Side-chain changes in a minibinder against Sulfurovum CbiX

A tyrosine in a loop was the only aromatic residue of the site studied on CbiX, a cobalamin biosynthesis protein from Sulfurovum. The site also took in a strand and parts of two helices, and was approached with a 65-residue minibinder. All structures and shifts in binding described here came from computation, not measurement.

Target sequence: MQHKALIIIAHGSRNEKSNTEVRELVQQVKALLGSDFSLVTSAFLEFAYPSLEASILACIQAGKKEIVILPYFLASGNHVTRDIPEIIEKMQKEHTEVTLELKKHLGSASGMASLLKSMV

Starting binder: QLVFASLADYEGLSADEAGRRLFEKYPGRRVVMLDEETGEVQERKIRSVEAGKELYEDVMAFRAQ

This is the structural model for those sequences.
């Protein structure tokens, strides 16, 4: 029963190297998650493909019943508090057969302070 | 308006042939494709055969050489 998908959503950048870094990180996350998520992919709000809406649609079309969305944002600006939730609410209303679960953004992770300490 | 296109319908075609068929079927549409082997999702507005070709090439980009 591998019906779970993970979408890691970032802002996106005109600098494609930035987008490549995000995509590579998401592939590393996929490898760490193993079989718990049968589909792990990136999405971008601007400047890069795919969009969040497109990623959600792709997951639904692949038969995923649970779709987890993790915002790759350090702070809870309007993208985290408004834009991403509005897209998810719209898609959830259009696809009542699946569950779209929005996680808190990366910067709110309980281990973030320890991570920063380890980097200095 | 987003439309999903199954990669299976285009596998085995050259990128030029896939692009032509994508443009013929979805002219001017925002099309999403997924490669279930890699998890790659790509999206393009198919304004030309070249845009369809780019969509197909990009979604296939992470397949093993």
């Amino acid at each position: 029963m591998q019906h779970k998908a993970l979408i890691i959503i970032a802002h996106g950048s005109r600098n494609e190297k930035s987008n490549t870094e995000v995509r590579e990180l998401v592939q590393q996350v996929k490898a760490l998650l193993g079989s718990d998520f049968s589909l792990v992919t990136s999405a971008f709000l601007e400047f890069a493909y795919p969009s969040l809406e497109a990623s959600i649609l792709a997951c639904i079309q692949a038969g995923k019943k649970e779709i987890v969305i993790l915002p790759y944002f350090l702070a809870s600006g309007n993208h985290v508090t408004r834009d991403i939730p509005e897209i998810i609410e719209k898609m959830q209303k259009e696809h009542t057969e699946v569950t779209l679960e929005l996680k808190k953004h990366l910067g709110s992770a309980s281990g973030m302070a320890s991570l920063l300490k380890s980097m200095v | 308006q987003l439309v999903f296109a199954s990669l299976a319908d285009y596998e085995g075609l050259s990128a030029d042939e896939a692009g032509r068929r994508l443009f013929e079927k979805y002219p001017g549409r925002r099309v999403v494709m997924l490669d279930e082997e890699t998890g790659e999702v790509q999206e393009r507005k198919i304004r030309s055969v070249e845009a369809g070709k780019e969509l197909y090439e990009d979604v296939m980009a992470f397949r093993a050489q």

The binder met the target mainly through three strands. Each round altered the best design so far, and only improvements were carried forward. Residues below are the binder's unless assigned to the target.

The first round set L34→A and R44→L against the starting design, and the predicted advantage lay with the start. In the second strand, L34 had rested on target L39 and A58, whereas alanine only grazed the latter. In the third, position 44 lost target Y49. E36 gained contact with target A62, apparently too little to replace the missing packing.

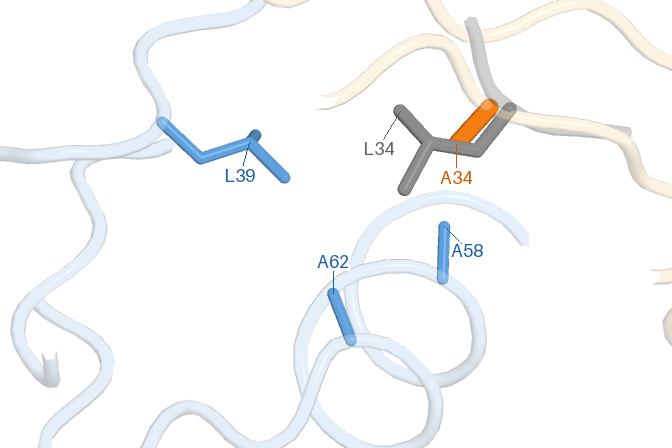
L34→A beside target L39, A58 and A62, with the old side chain gray, the new one orange and target residues blue. The close-ups each come from a single predicted structure, whose polar contacts are dashed; a bond that most other predictions lack is treated as absent in the text.

F4→T with V41→Q was predicted to be highly detrimental to binding. In the first strand, F4 had covered target L57, A58 and Q61, while V41 in the third had met target T41, P50 and A58. The variant could not be placed reliably, perhaps because two polar replacements suited this largely nonpolar surface poorly.

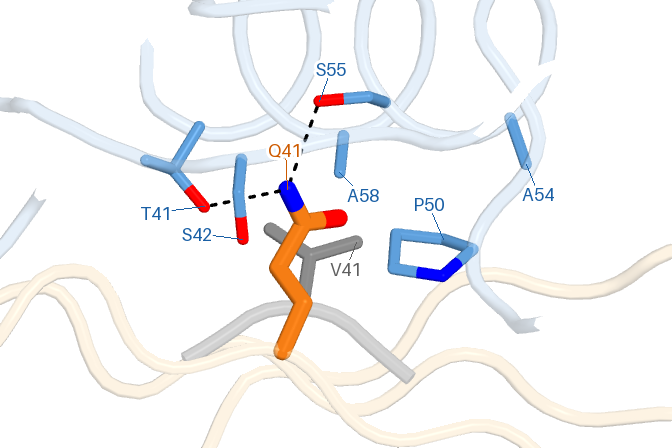
V41→Q among target T41, P50, A54 and A58.

Calculations indicated that E43→V with R44→L strongly disfavored complex formation. In the third strand, E43 had lain against target Y49, P50 and A54 and hydrogen-bonded to the backbone and side chain of target S51. A valine side chain cannot form such bonds, which may help explain why no dependable complex emerged.

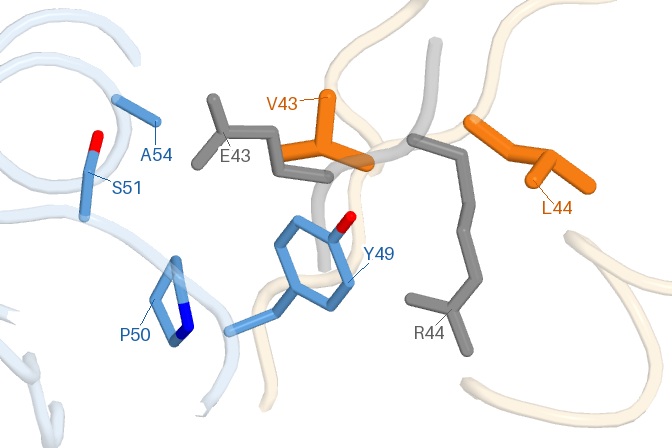
E43→V and R44→L near target Y49, P50, S51 and A54.

When F4→S and E36→Q were compared with the starting design, the start held the computed advantage. Serine still reached target L57 and Q61, but both it and V41 lost target A58. The loop residue Q36 settled against target A62, seemingly a poor exchange for the ring's broad surface.

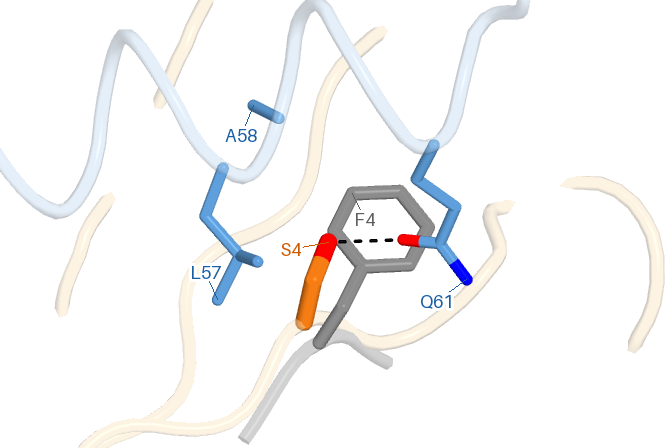
F4→S beside target L57, A58 and Q61.

V3→W with T38→D was expected to harm binding severely. V3 had only brushed target L57, and the loop residue T38 had made a backbone hydrogen bond to target K30. No trustworthy arrangement was found, so the effects of added bulk and added charge could not be told apart.

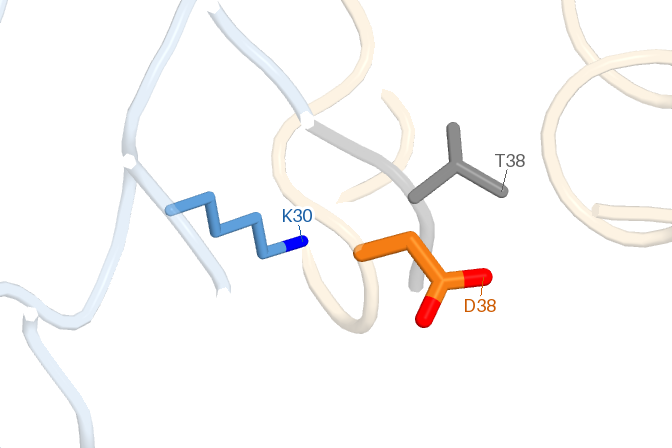
T38→D beside target K30.

G39→D with Y56→F favored complex formation in the calculations, and both were kept. Glycine, in the third strand, had offered only a backbone hydrogen bond to target T41. Aspartate preserved it, packed against target K30 and L39, formed a salt bridge with that lysine and hydrogen-bonded to the backbone of target V40. T38 gained a backbone bond to target Q27, while F4 and L34 each shed some packing. Position 56 stayed clear of the target, making the acid the likelier contributor.

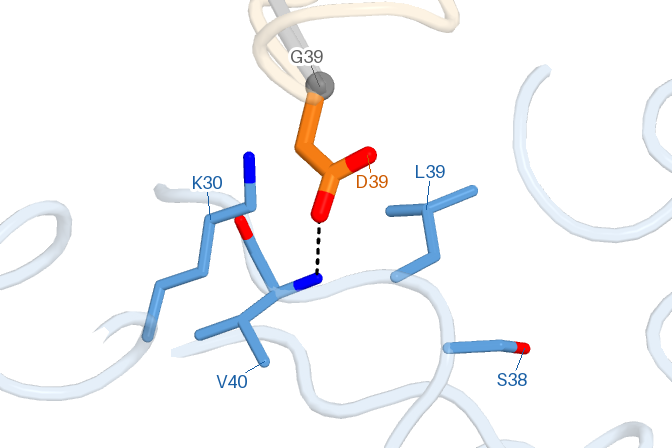
G39→D beside target K30, S38, L39 and V40.

Against this new design, D58→R with F62→Y took the predicted advantage and was also carried forward. Position 58, in the second helix, had no lasting target contact before or after, and loop position 62 gave up its packing on target R23. F4 regained target L57, while T38 lost its bond to target Q27. These contacts did not clearly explain the gain.

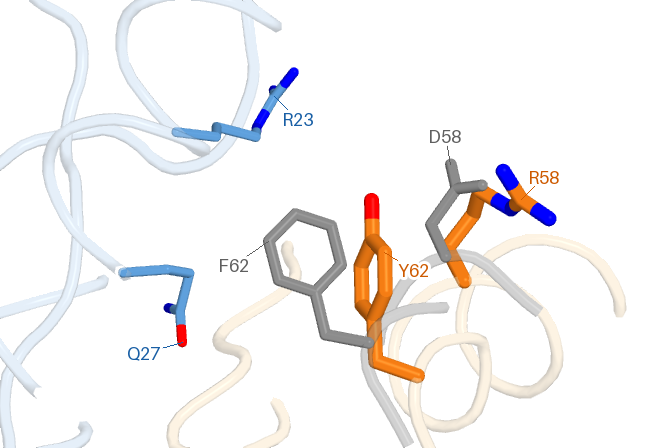
F62→Y and D58→R with target R23 and Q27.

V3→E with F4→Y was modelled as neutral for binding and was not retained. Glutamate skimmed target L57 as valine had, and tyrosine covered target L57, A58 and Q61 as phenylalanine had, suggesting that either ring served.

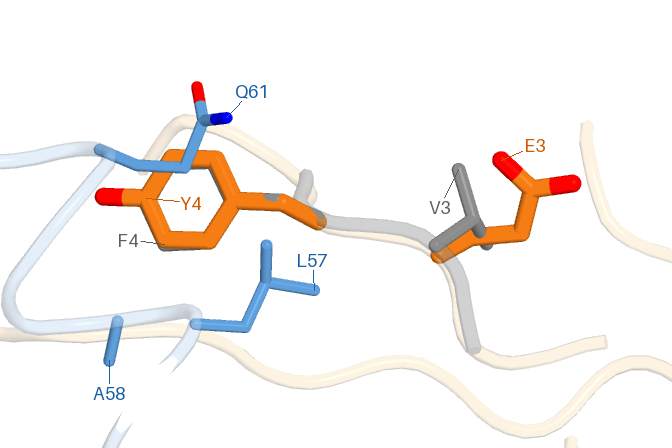
F4→Y and V3→E beside target L57, A58 and Q61.

Calculations indicated that F4→Y with A8→P made little difference to complex formation. The ring kept its partners, and loop position 8 stayed out of the interface, where the rigidity of proline was apparently tolerated.

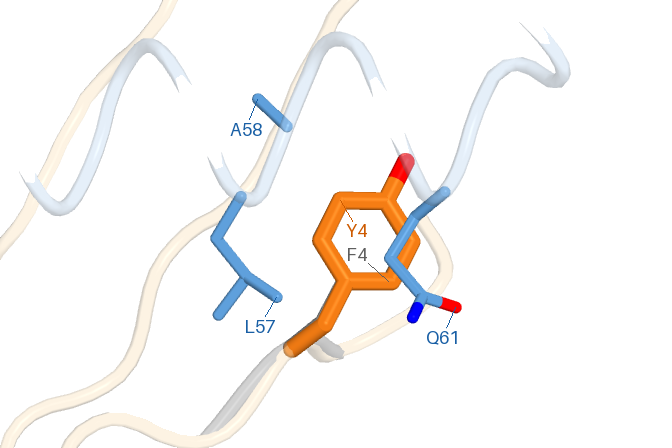
F4→Y against target L57, A58 and Q61.

F4→Y with K45→R ended in a computed tie with the best design so far. Tyrosine again reproduced the existing packing, and neither basic side chain at position 45, in the third strand, engaged the target consistently.

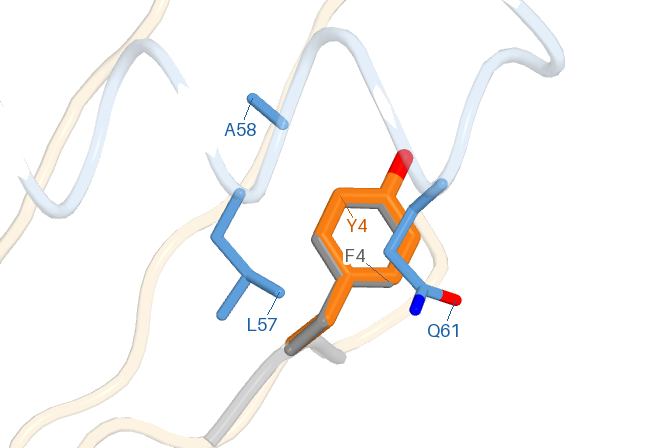
F4→Y with target L57, A58 and Q61.

F4→Y with the reversion D39→G was predicted to be detrimental to binding. Glycine surrendered the salt bridge to target K30 and the hydrogen bonds to target V40 and T41, although R30 gained a bond to target S51. Since tyrosine had repeatedly appeared neutral, the loss most plausibly came from removing the aspartate.

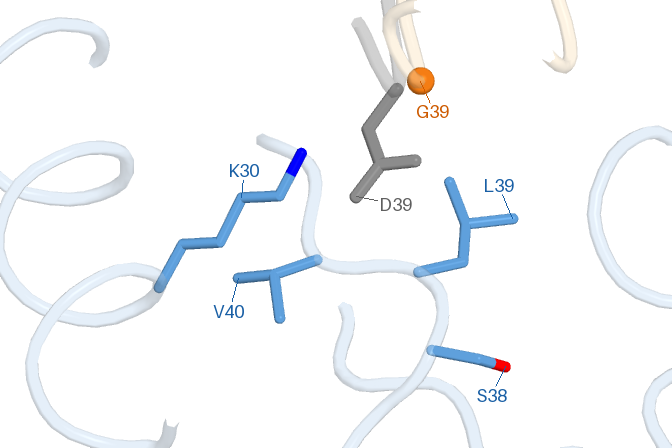
D39→G near target K30, S38, L39 and V40.

In the calculations, L34→I with D39→F weighed heavily against complex formation. Isoleucine kept target A58 but lost target L39. Phenylalanine lay on target S38, L39 and K64 without any of the aspartate's polar bonds, and V41 parted from target T41. Nonpolar bulk seemed a poor substitute for charge pairing, though both changes may have contributed.

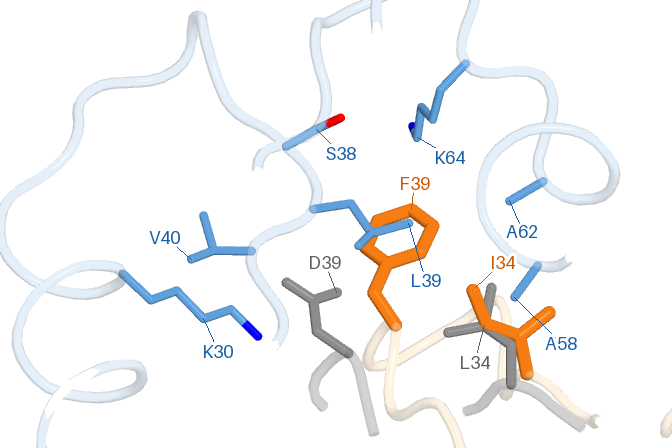
D39→F and L34→I among target K30, S38, L39, A58 and K64.

Set against R30→L and T38→Q, the best design so far had a large predicted advantage. Position 30, in the second strand, lost a faint contact with target S51, and R44 left target Y49. Q38 no longer made the backbone hydrogen bond to target K30. Threonine may have helped shape the loop for that bond, an indirect way for a side chain to matter.

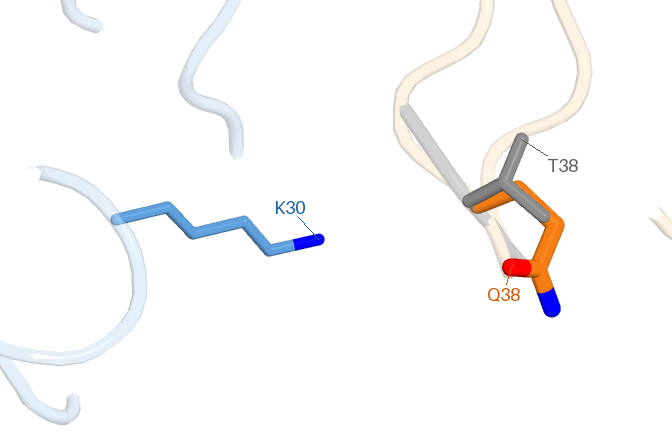
T38→Q beside target K30.

L2→H with E43→Q was expected to weaken binding. In the first strand, L2 had packed against target E53, A54 and L57, which the more polar histidine only skimmed, and F4 also lost target L57. Glutamine preserved all the contacts of E43, so looser first-strand packing was the readier explanation, although the lost charge could have mattered.

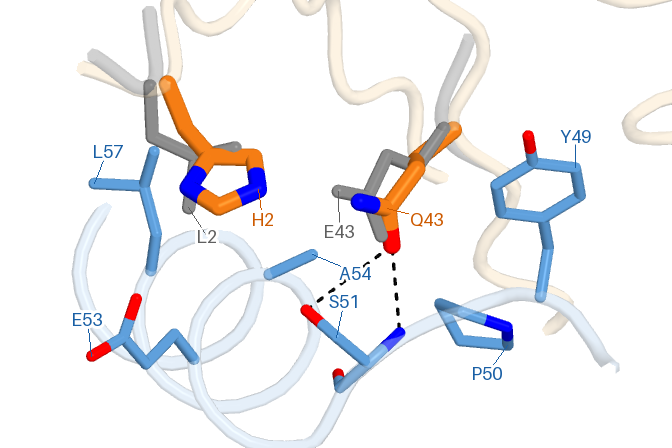
E43→Q and L2→H near target Y49, S51, E53, A54 and L57.

Calculations indicated that V32→I with R44→P greatly disfavored the complex. In the second strand, isoleucine added target L57 and A58 to valine's contact with target A54, but L2 lost target E53 and A54. Position 44 released target Y49, which R30 took up. Proline lacks a backbone amide hydrogen and may have disturbed its strand, or isoleucine may have crowded L2.

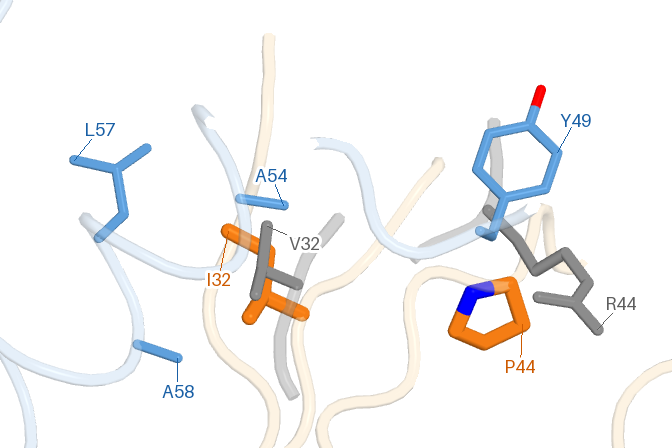
V32→I and R44→P with target Y49, A54, L57 and A58.

F4→Y with L34→F conceded the modelled advantage to the best design so far. F34 kept target L39 and A58 and also reached target A62, but Y4 lost target A58, which it had held in earlier rounds. The two rings may have competed for space over that small residue.

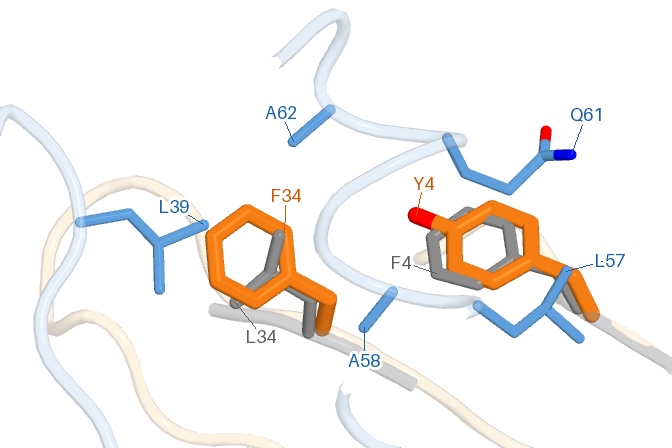
F4→Y and L34→F among target L39, L57, A58, Q61 and A62.

F4→I with R30→K was predicted to be very damaging to binding. Like serine before it, isoleucine held target L57 and Q61 but missed target A58, suggesting that hydrophobicity alone could not replace the ring. The new lysine made no lasting contact, while R58 paired with target E16 but approached the like charge of target R23. The size of the loss was not fully explained.

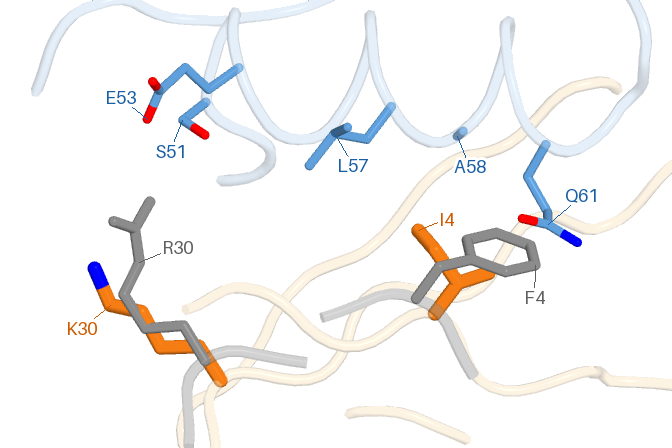
F4→I and R30→K near target S51, E53, L57, A58 and Q61.

E40→M with V59→L was calculated to be neutral toward complex formation. In the third strand, methionine reached target Q27 where glutamate had no regular partner, and helix position 59 remained uninvolved. Q42 gained contacts with target Y49 and Y62 bonded to target R23, but F4 lost target L57, so gains and losses may have cancelled.

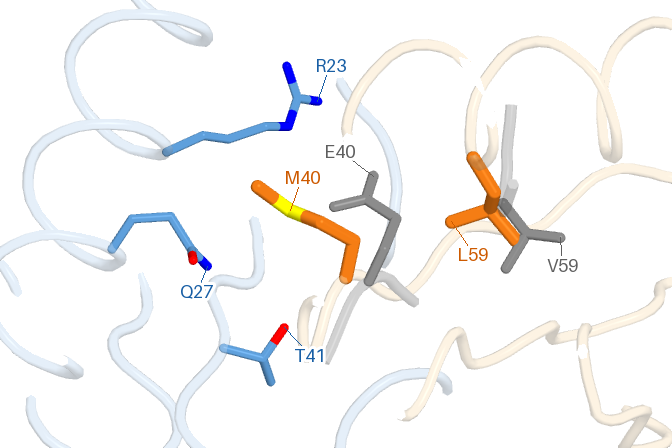
E40→M and V59→L with target R23, Q27 and T41.

R30→Q with R44→I drew level with the best design so far in predicted binding. Position 30 exchanged a glancing contact with target S51 for one with target Y49, while position 44 lost its packing on that tyrosine. Neither arginine therefore seemed essential, and earlier losses involving them probably reflected the accompanying changes or the particular replacements.

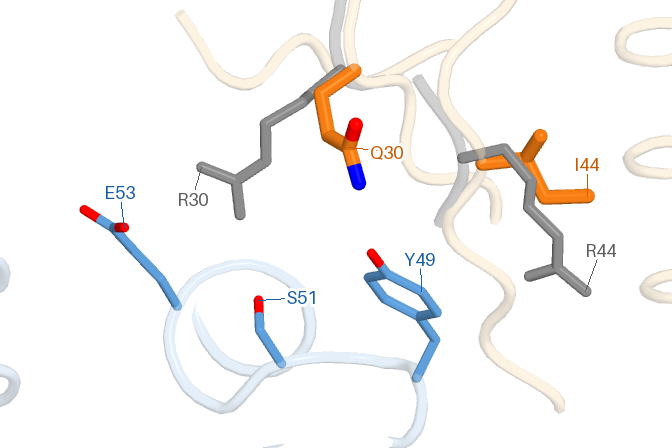
R30→Q and R44→I beside target Y49, S51 and E53.

The best design overall emerged from the seventh round and carried G39→D, Y56→F, D58→R and F62→Y. It was predicted to bind far better than the start, with a confidently modelled interface.

Final binder: QLVFASLADYEGLSADEAGRRLFEKYPGRRVVMLDEETDEVQERKIRSVEAGKELFERVMAYRAQ

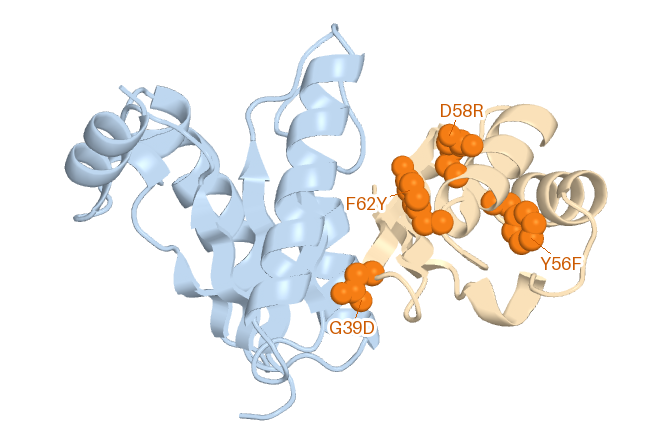
The final complex, with the target pale blue, the binder pale orange and side chains differing from the start as orange spheres.

Taken together, the predictions favored a fitted nonpolar face against the target helix bearing A54, L57 and A58. It comprised leucine at binder positions 2 and 34, valine at 32 and 41, and phenylalanine or tyrosine at 4. They also favored polar anchors: D39 pairing with target K30 and bonding to the target strand, T38 presenting its backbone to the same lysine, and a hydrogen-bonding side chain such as glutamate at 43 for target S51. Because changes came in pairs, these preferences remained inferences, firmest at positions 4 and 39. The predictions argued against removing the ring at 4 or the acid at 39, placing polar residues at 2 or 41, reshaping the leucine at 34, and putting proline into the strand at 44.